The surface covered by this nanobody was a patch of loops and helices, rich in lysine and arginine, on an arsenate reductase family protein from Bacilli. All structures and binding effects were predicted from modelled interfaces, not measured.

Target: MGLTFYHYPKCGTCRKAKNWLDNNEVSYEEINLVENPPEKEQLREMYRESGLPIRRFFNTSGKKYRELGLKDKIGESSEEELLELLASDGMLIKRPLATDGENITLGFKEKTYEEAWK

Starting nanobody, numbered sequentially: EVQLVESGGGVVQPGRSLRLSCAASGFTFKFYWMHWVRQAPGKGLEWIGNILDTEFINYNPSLKSLVTISRDDSTNTLYLQMNSLRAEDTAIYYCARREDDYGSDLEYLDYWGKGTLVTVSS

Predicted complex (target, then binder):
Amino acid sequence: MGLTFYHYPKCGTCRKAKNWLDNNEVSYEEINLVENPPEKEQLREMYRESGLPIRRFFNTSGKKYRELGLKDKIGESSEEELLELLASDGMLIKRPLATDGENITLGFKEKTYEEAWK
Amino acid sequence: EVQLVESGGGVVQPGRSLRLSCAASGFTFKFYWMHWVRQAPGKGLEWIGNILDTEFINYNPSLKSLVTISRDDSTNTLYLQMNSLRAEDTAIYYCARREDDYGSDLEYLDYWGKGTLVTVSS
């Protein structure tokens, strides 16, 4: 299946990941995370397929995350509430987010990308 | 280690131009937003602007007509061109790297150079 790469053009980490994909000749469809964020149900499926804690899907170093006080609120929020937050603002989503429908990566680490996408 | 080294400062007459450089090492320069910030004597930090590439350059609106930021990713060098310098442009000029967080400009500058002094004086 094809790789979908949710990114933000002004994000340096996203540029690192894109550069890695290009250098390794991995084909991908890129989607601007701010202009076309994933729908709530797409995020739910990615979350369930990932097997990761839902906290991993949040951009925890982001200004919006801090302004909403999410560090203290995530543990008290339901899965549904958190999925709704993620779907409400692409700036809250950990980026880059890459998936082929089976595997999901959040952020960029070269070793993780090698294991997942090469 | 991340290192940022500013150069090109000195004493210049009012009305002249000056180009500052910042040599970067210890990281993959082309992936990072780079900033220029200055501090006049007895004043706080004043953000000048930032750059990611030729498509993404931002300036402090009050300085926009006076400065141009550029970079050369092949030489890992950040530049600040200043024109029509005035006495109030006397300051220490810092180059700084932004942590990859699209938030507050100054709060997320993780590495700074030691600065280069520009003195605009008759």

Edits were made to the nanobody's parent sequence, the best so far, and every contact partner named belongs to the target.

With Y32E and F56D in place, predicted binding was worse than for the starting sequence. Tyr32 in CDR1 had hydrogen-bonded to Lys16, and Phe56 in CDR2 had rested against Pro9, Lys10 and Arg15. No reliable pose emerged, suggesting that complementary charge could not replace aromatic packing.

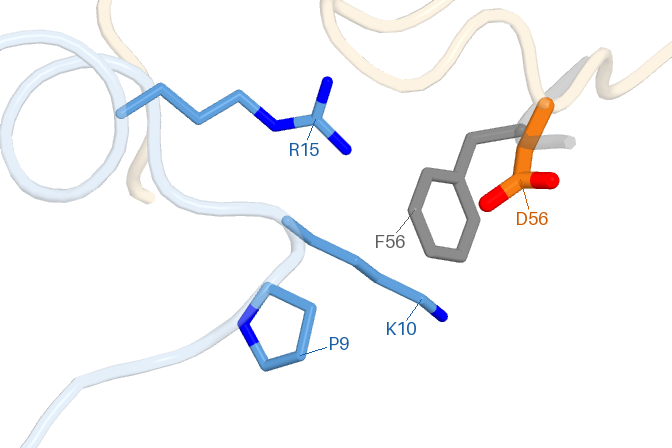
F56D overlaid on the parent pose near Pro9, Lys10 and Arg15, with the old side chain gray, the new orange and target residues blue. These views use one predicted model apiece and draw its polar contacts as dashes; the text follows the consensus of the predictions, so the two can differ.

For F31E with Y102F, the computed effect on binding was negative. Phe31 in CDR1 had covered Arg15, Lys16 and Asn19, while Tyr102 in CDR3 met Tyr8, Lys10 and Met91. The design could not be placed confidently, and either the lost ring or the lost hydroxyl might have mattered.

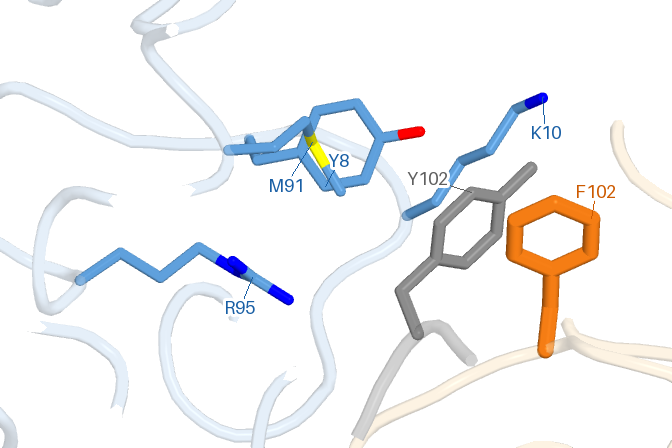
Y102F overlaid on the parent pose near target Tyr8, Lys10 and Met91.

W33Y and L52D yielded a looser predicted binder. Trp33 in CDR1 had hydrogen-bonded to the Lys10 backbone, and Leu52 in CDR2 had lain against Lys10 and Arg15. The smaller, more polar replacements may have covered those side chains' hydrocarbon stems poorly, though the pose was uncertain.

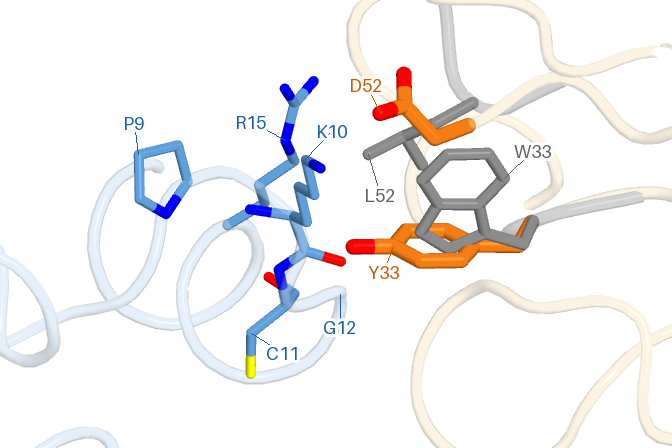
W33Y and L52D overlaid on the parent pose near target Lys10 and Arg15.

With W33D and Y102V, the modelled nanobody engaged the target less well. Both edits removed rings that had touched Lys10, plausibly stripping away its packing partners. No dependable pose remained, and the starting sequence stayed the parent.

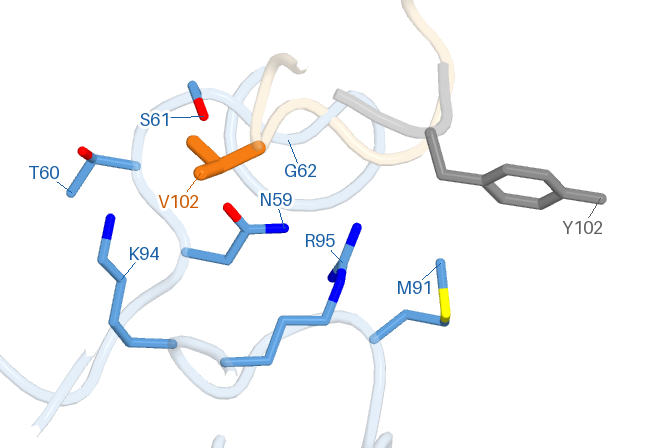
Y102V overlaid on the parent pose near target Ser61, Met91 and Arg95.

For L52M with D101Y, the computed effect on binding was positive. Met52 kept the Arg15 contact but gave up Lys10, which Tyr101 in CDR3 now met, whereas Asp101 had touched Ser61. The binder's Glu99 also gained hydrogen bonds to Gly12 and Thr13, so the benefit may have come partly from a reseated CDR3. Both edits were carried forward.

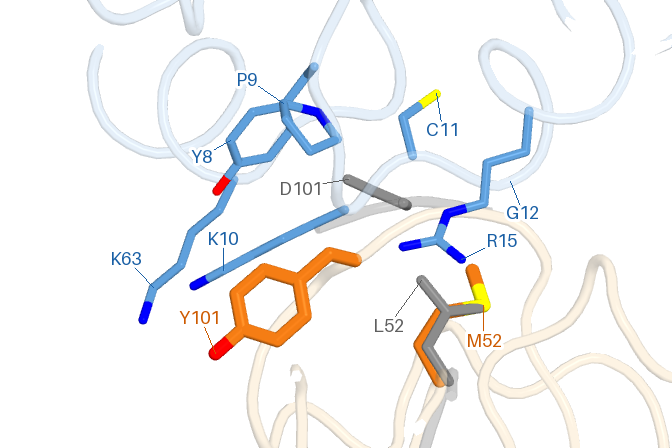
L52M and D101Y near target Lys10 and Arg15.

D53E and E99F yielded a much looser predicted binder than this new parent sequence. Asp53 in CDR2 had formed a salt bridge with Arg15, and Glu99 another with Lys16. Phenylalanine could not replace those polar side-chain bonds, and the longer acid at 53 may have fitted badly, but no trustworthy pose was available to tell.

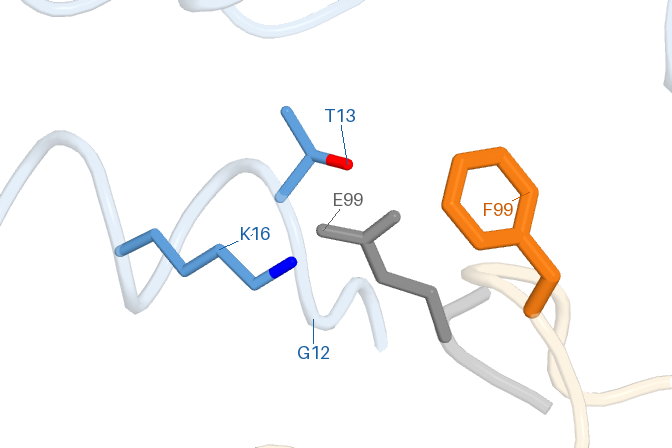
E99F near target Gly12, Thr13 and Lys16.

With M52L and E99L in place, predicted engagement was far worse. Leucine at 52 had been compatible with the starting pose, so suspicion fell more on losing Glu99's bonds to Thr13 and Lys16. The complex was unresolved, however, and replacing methionine beside Arg15 could also have contributed.

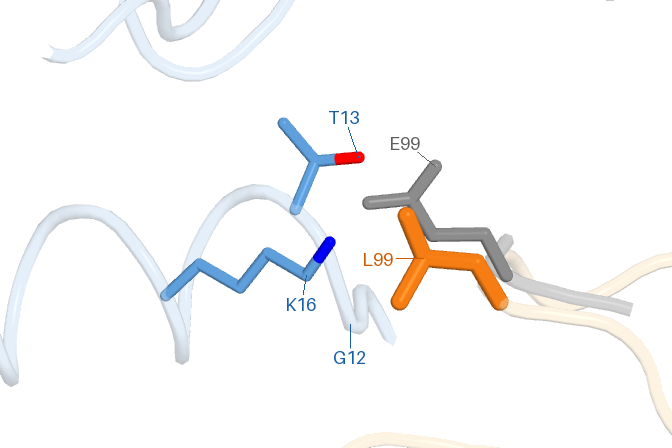
E99L near target Gly12, Thr13 and Lys16.

The computed effect of F31E with F56E was strongly negative. Acids replaced the rings that had flanked Arg15, and the model found no convincing placement. Basic as it was, this patch appeared to need broad nonpolar faces against it.

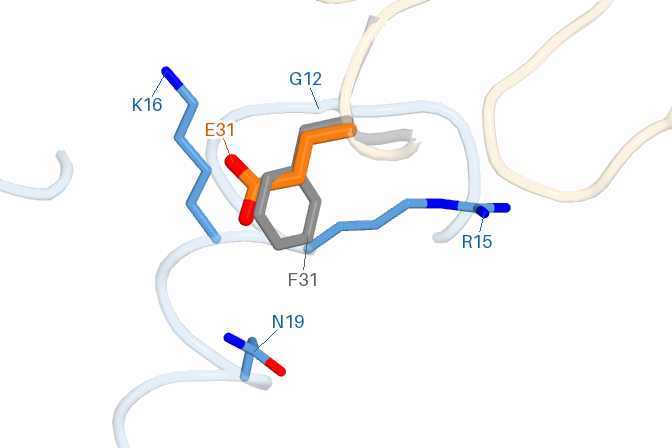
F31E overlaid on the parent pose near target Arg15, Lys16 and Asn19.

T28A and E107G yielded a tighter predicted binder. Position 28 in CDR1 made no lasting contact before or after, and Gly107 in CDR3 gave up a salt bridge with Arg66. The pose shifted, with the binder's Asp100 taking over from Glu99 at Gly12 and Thr13. Glycine's flexibility may have let the loop settle, although neither edit was tested alone. Both entered the parent sequence.

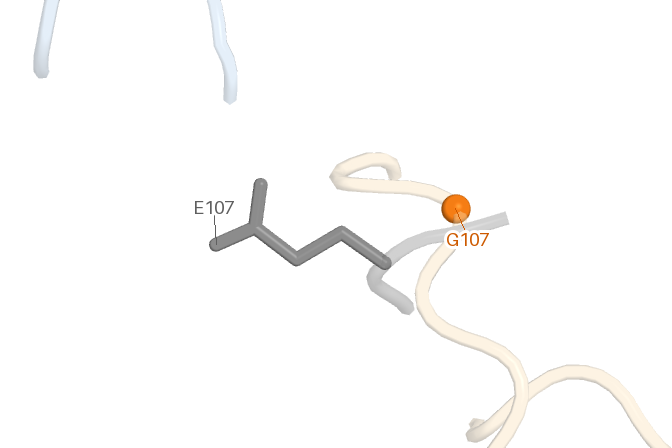
E107G, with the old binder overlaid on the new pose.

With F56Y and S104G, the modelled nanobody engaged the target far less well. Tyr56 met Pro9 and Lys10 as phenylalanine had, but Gly104 in CDR3 lost serine's hydrogen bond to the Ser61 backbone and only grazed Arg95. The binder's Asp100 also let go of Gly12 and lost hydrogen bonds to Thr13, pointing to a disturbed CDR3.

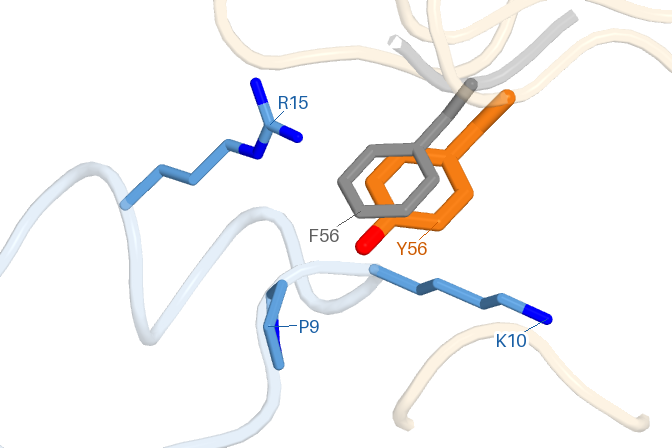
F56Y near target Pro9, Lys10 and Arg15.

For R98D with S104T, the computed effect was negative. Arg98 in CDR3 had only brushed Lys10, Ser104 had bonded to Ser61, and neither replacement held a contact. In the shifted pose, new packing by the binder's Tyr102 and Tyr108 apparently did not offset the links Asp100 lost to Gly12, the Thr13 backbone and Lys16.

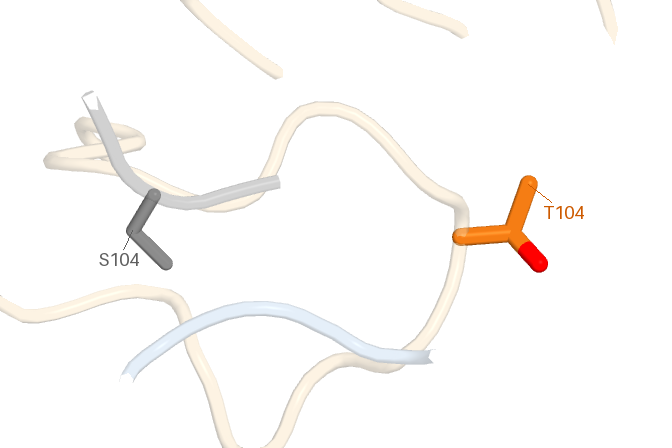
S104T, with the old binder overlaid on the new pose.

M52E and G103D yielded a much looser predicted binder. Met52 had leaned on Arg15, while the backbone of Gly103 in CDR3 had hydrogen-bonded to Thr13 and Arg95. No reliable pose formed, perhaps because that close approach left no room for a side chain, or because position 52 needed to stay nonpolar.

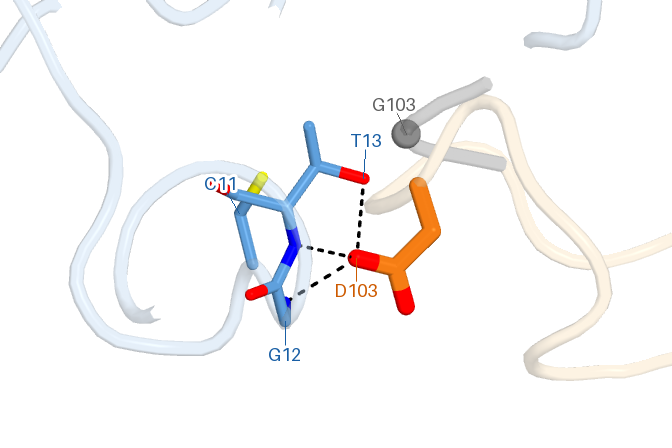
G103D near target Cys11, Gly12 and Thr13.

With D105L and Y108L in CDR3, predicted engagement was far worse. Asp105 had formed a salt bridge with Arg95 and a hydrogen bond to the Lys63 backbone, and Tyr108 had hydrogen-bonded to Arg66. Leucine side chains can do none of this, which probably explained the lack of a settled pose.

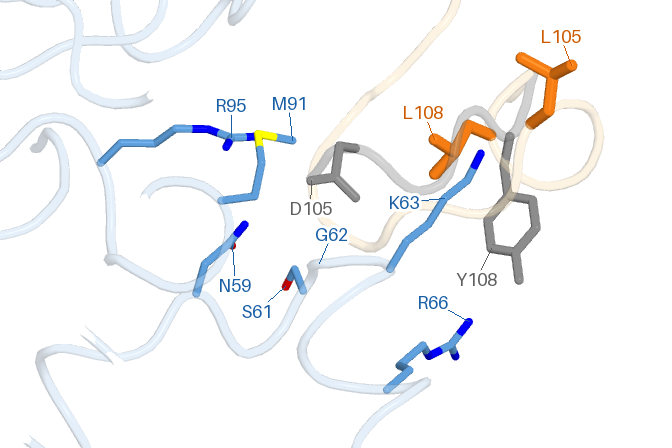
D105L and Y108L overlaid on the parent pose near target Lys63, Arg66 and Arg95.

The computed effect of F31Q with Y32D was strongly negative. Both CDR1 rings had lain against Lys16, and without them the placement became uncertain. Smaller polar groups seemed a poor substitute for aromatic cover on this target helix.

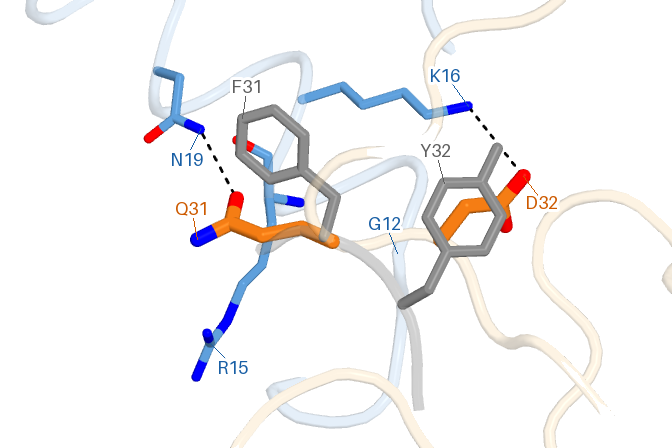
F31Q and Y32D near target Arg15, Lys16 and Asn19.

D53Q and G103Y yielded a much looser predicted binder. Glutamine removed the charge that had paired with Arg15, and tyrosine added bulk where glycine had approached Thr13 and Arg95. Either could have accounted for the absence of a credible pose.

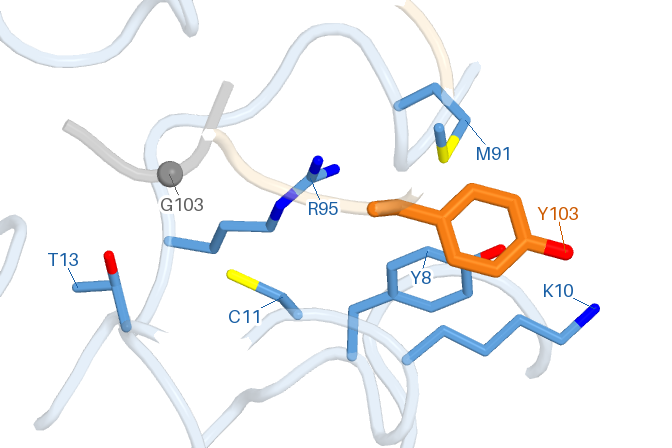
G103Y overlaid on the parent pose near target Thr13, Met91 and Arg95.

With I57T and R98D in place, predicted binding was worse. Position 57 in CDR2 had no stable contact in either form, and Asp98 lost only a glancing touch on Lys10. Yet the pose moved, breaking the binder's Asp100 salt bridge to Lys16 and its Gly103 bonds to Thr13 and Arg95. Both designs carrying R98D had shifted, hinting that Arg98 supported the shape of CDR3.

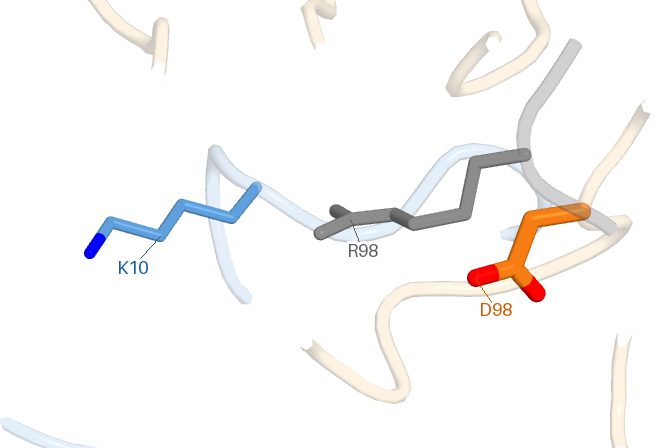
R98D near target Lys10.

For E55K with F56Y, the computed effect was positive. Position 55 in CDR2 held no steady contact as either residue, and Tyr56 kept the packing on Pro9 and Lys10, so the contacts did not explain the gain. The result did suggest that S104G had been the liability when paired with F56Y. E55K and F56Y joined the parent sequence.

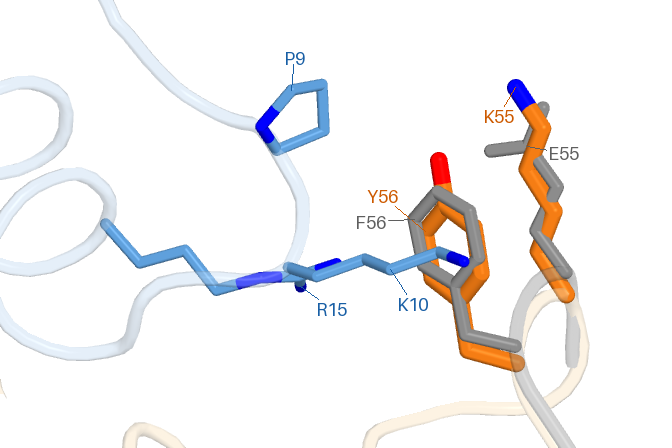
F56Y and E55K, shown with target Pro9, Lys10 and Arg15.

M52L and Y101D, both reversions, yielded a looser predicted binder. Leu52 touched Lys10 as well as Arg15, and position 101 only skimmed Ser61 either way. These contacts offered no clear reason, but the result again favored Met52 and Tyr101 as a pair, and they stayed.

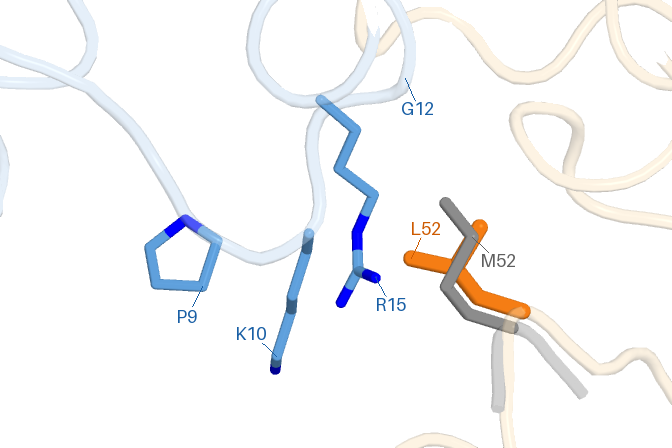
M52L near target Lys10 and Arg15.

The best design carried T28A, L52M, E55K, F56Y, D101Y and E107G. It was predicted to bind far better than the start, with moderate confidence in its modelled interface.

Final sequence: EVQLVESGGGVVQPGRSLRLSCAASGFAFKFYWMHWVRQAPGKGLEWIGNIMDTKYINYNPSLKSLVTISRDDSTNTLYLQMNSLRAEDTAIYYCARREDYYGSDLGYLDYWGKGTLVTVSS

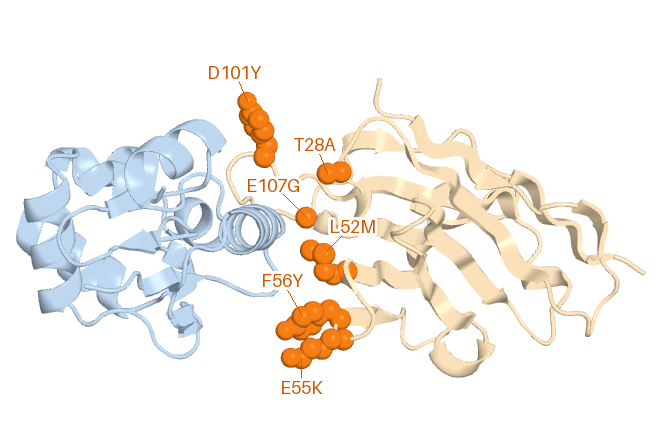
The final complex, with the target pale blue, the binder pale orange and side chains that differ from the start as orange spheres.

Overall, the predictions favored a binder that packed against the target's lysines and arginines: aromatics at 31 and 32 over Lys16, tryptophan at 33 and an aromatic at 56 around Lys10, and methionine at 52 on Arg15, accompanied by Tyr101. Acids suited specific sites, with Asp53 facing Arg15, Asp100 facing Thr13 and Lys16, and Asp105 facing Arg95. The favored CDR3 kept Gly103 for close backbone bonding, Ser104 for its bond to Ser61, and Arg98 as a possible support, while the salt bridge from 107 was dispensable. Because edits came in pairs, these single-position preferences remained inferences. The predictions argued against trading packing residues for acids merely because the target was basic, replacing bonded acids in CDR3 with bulky hydrophobes, or adding a side chain at 103.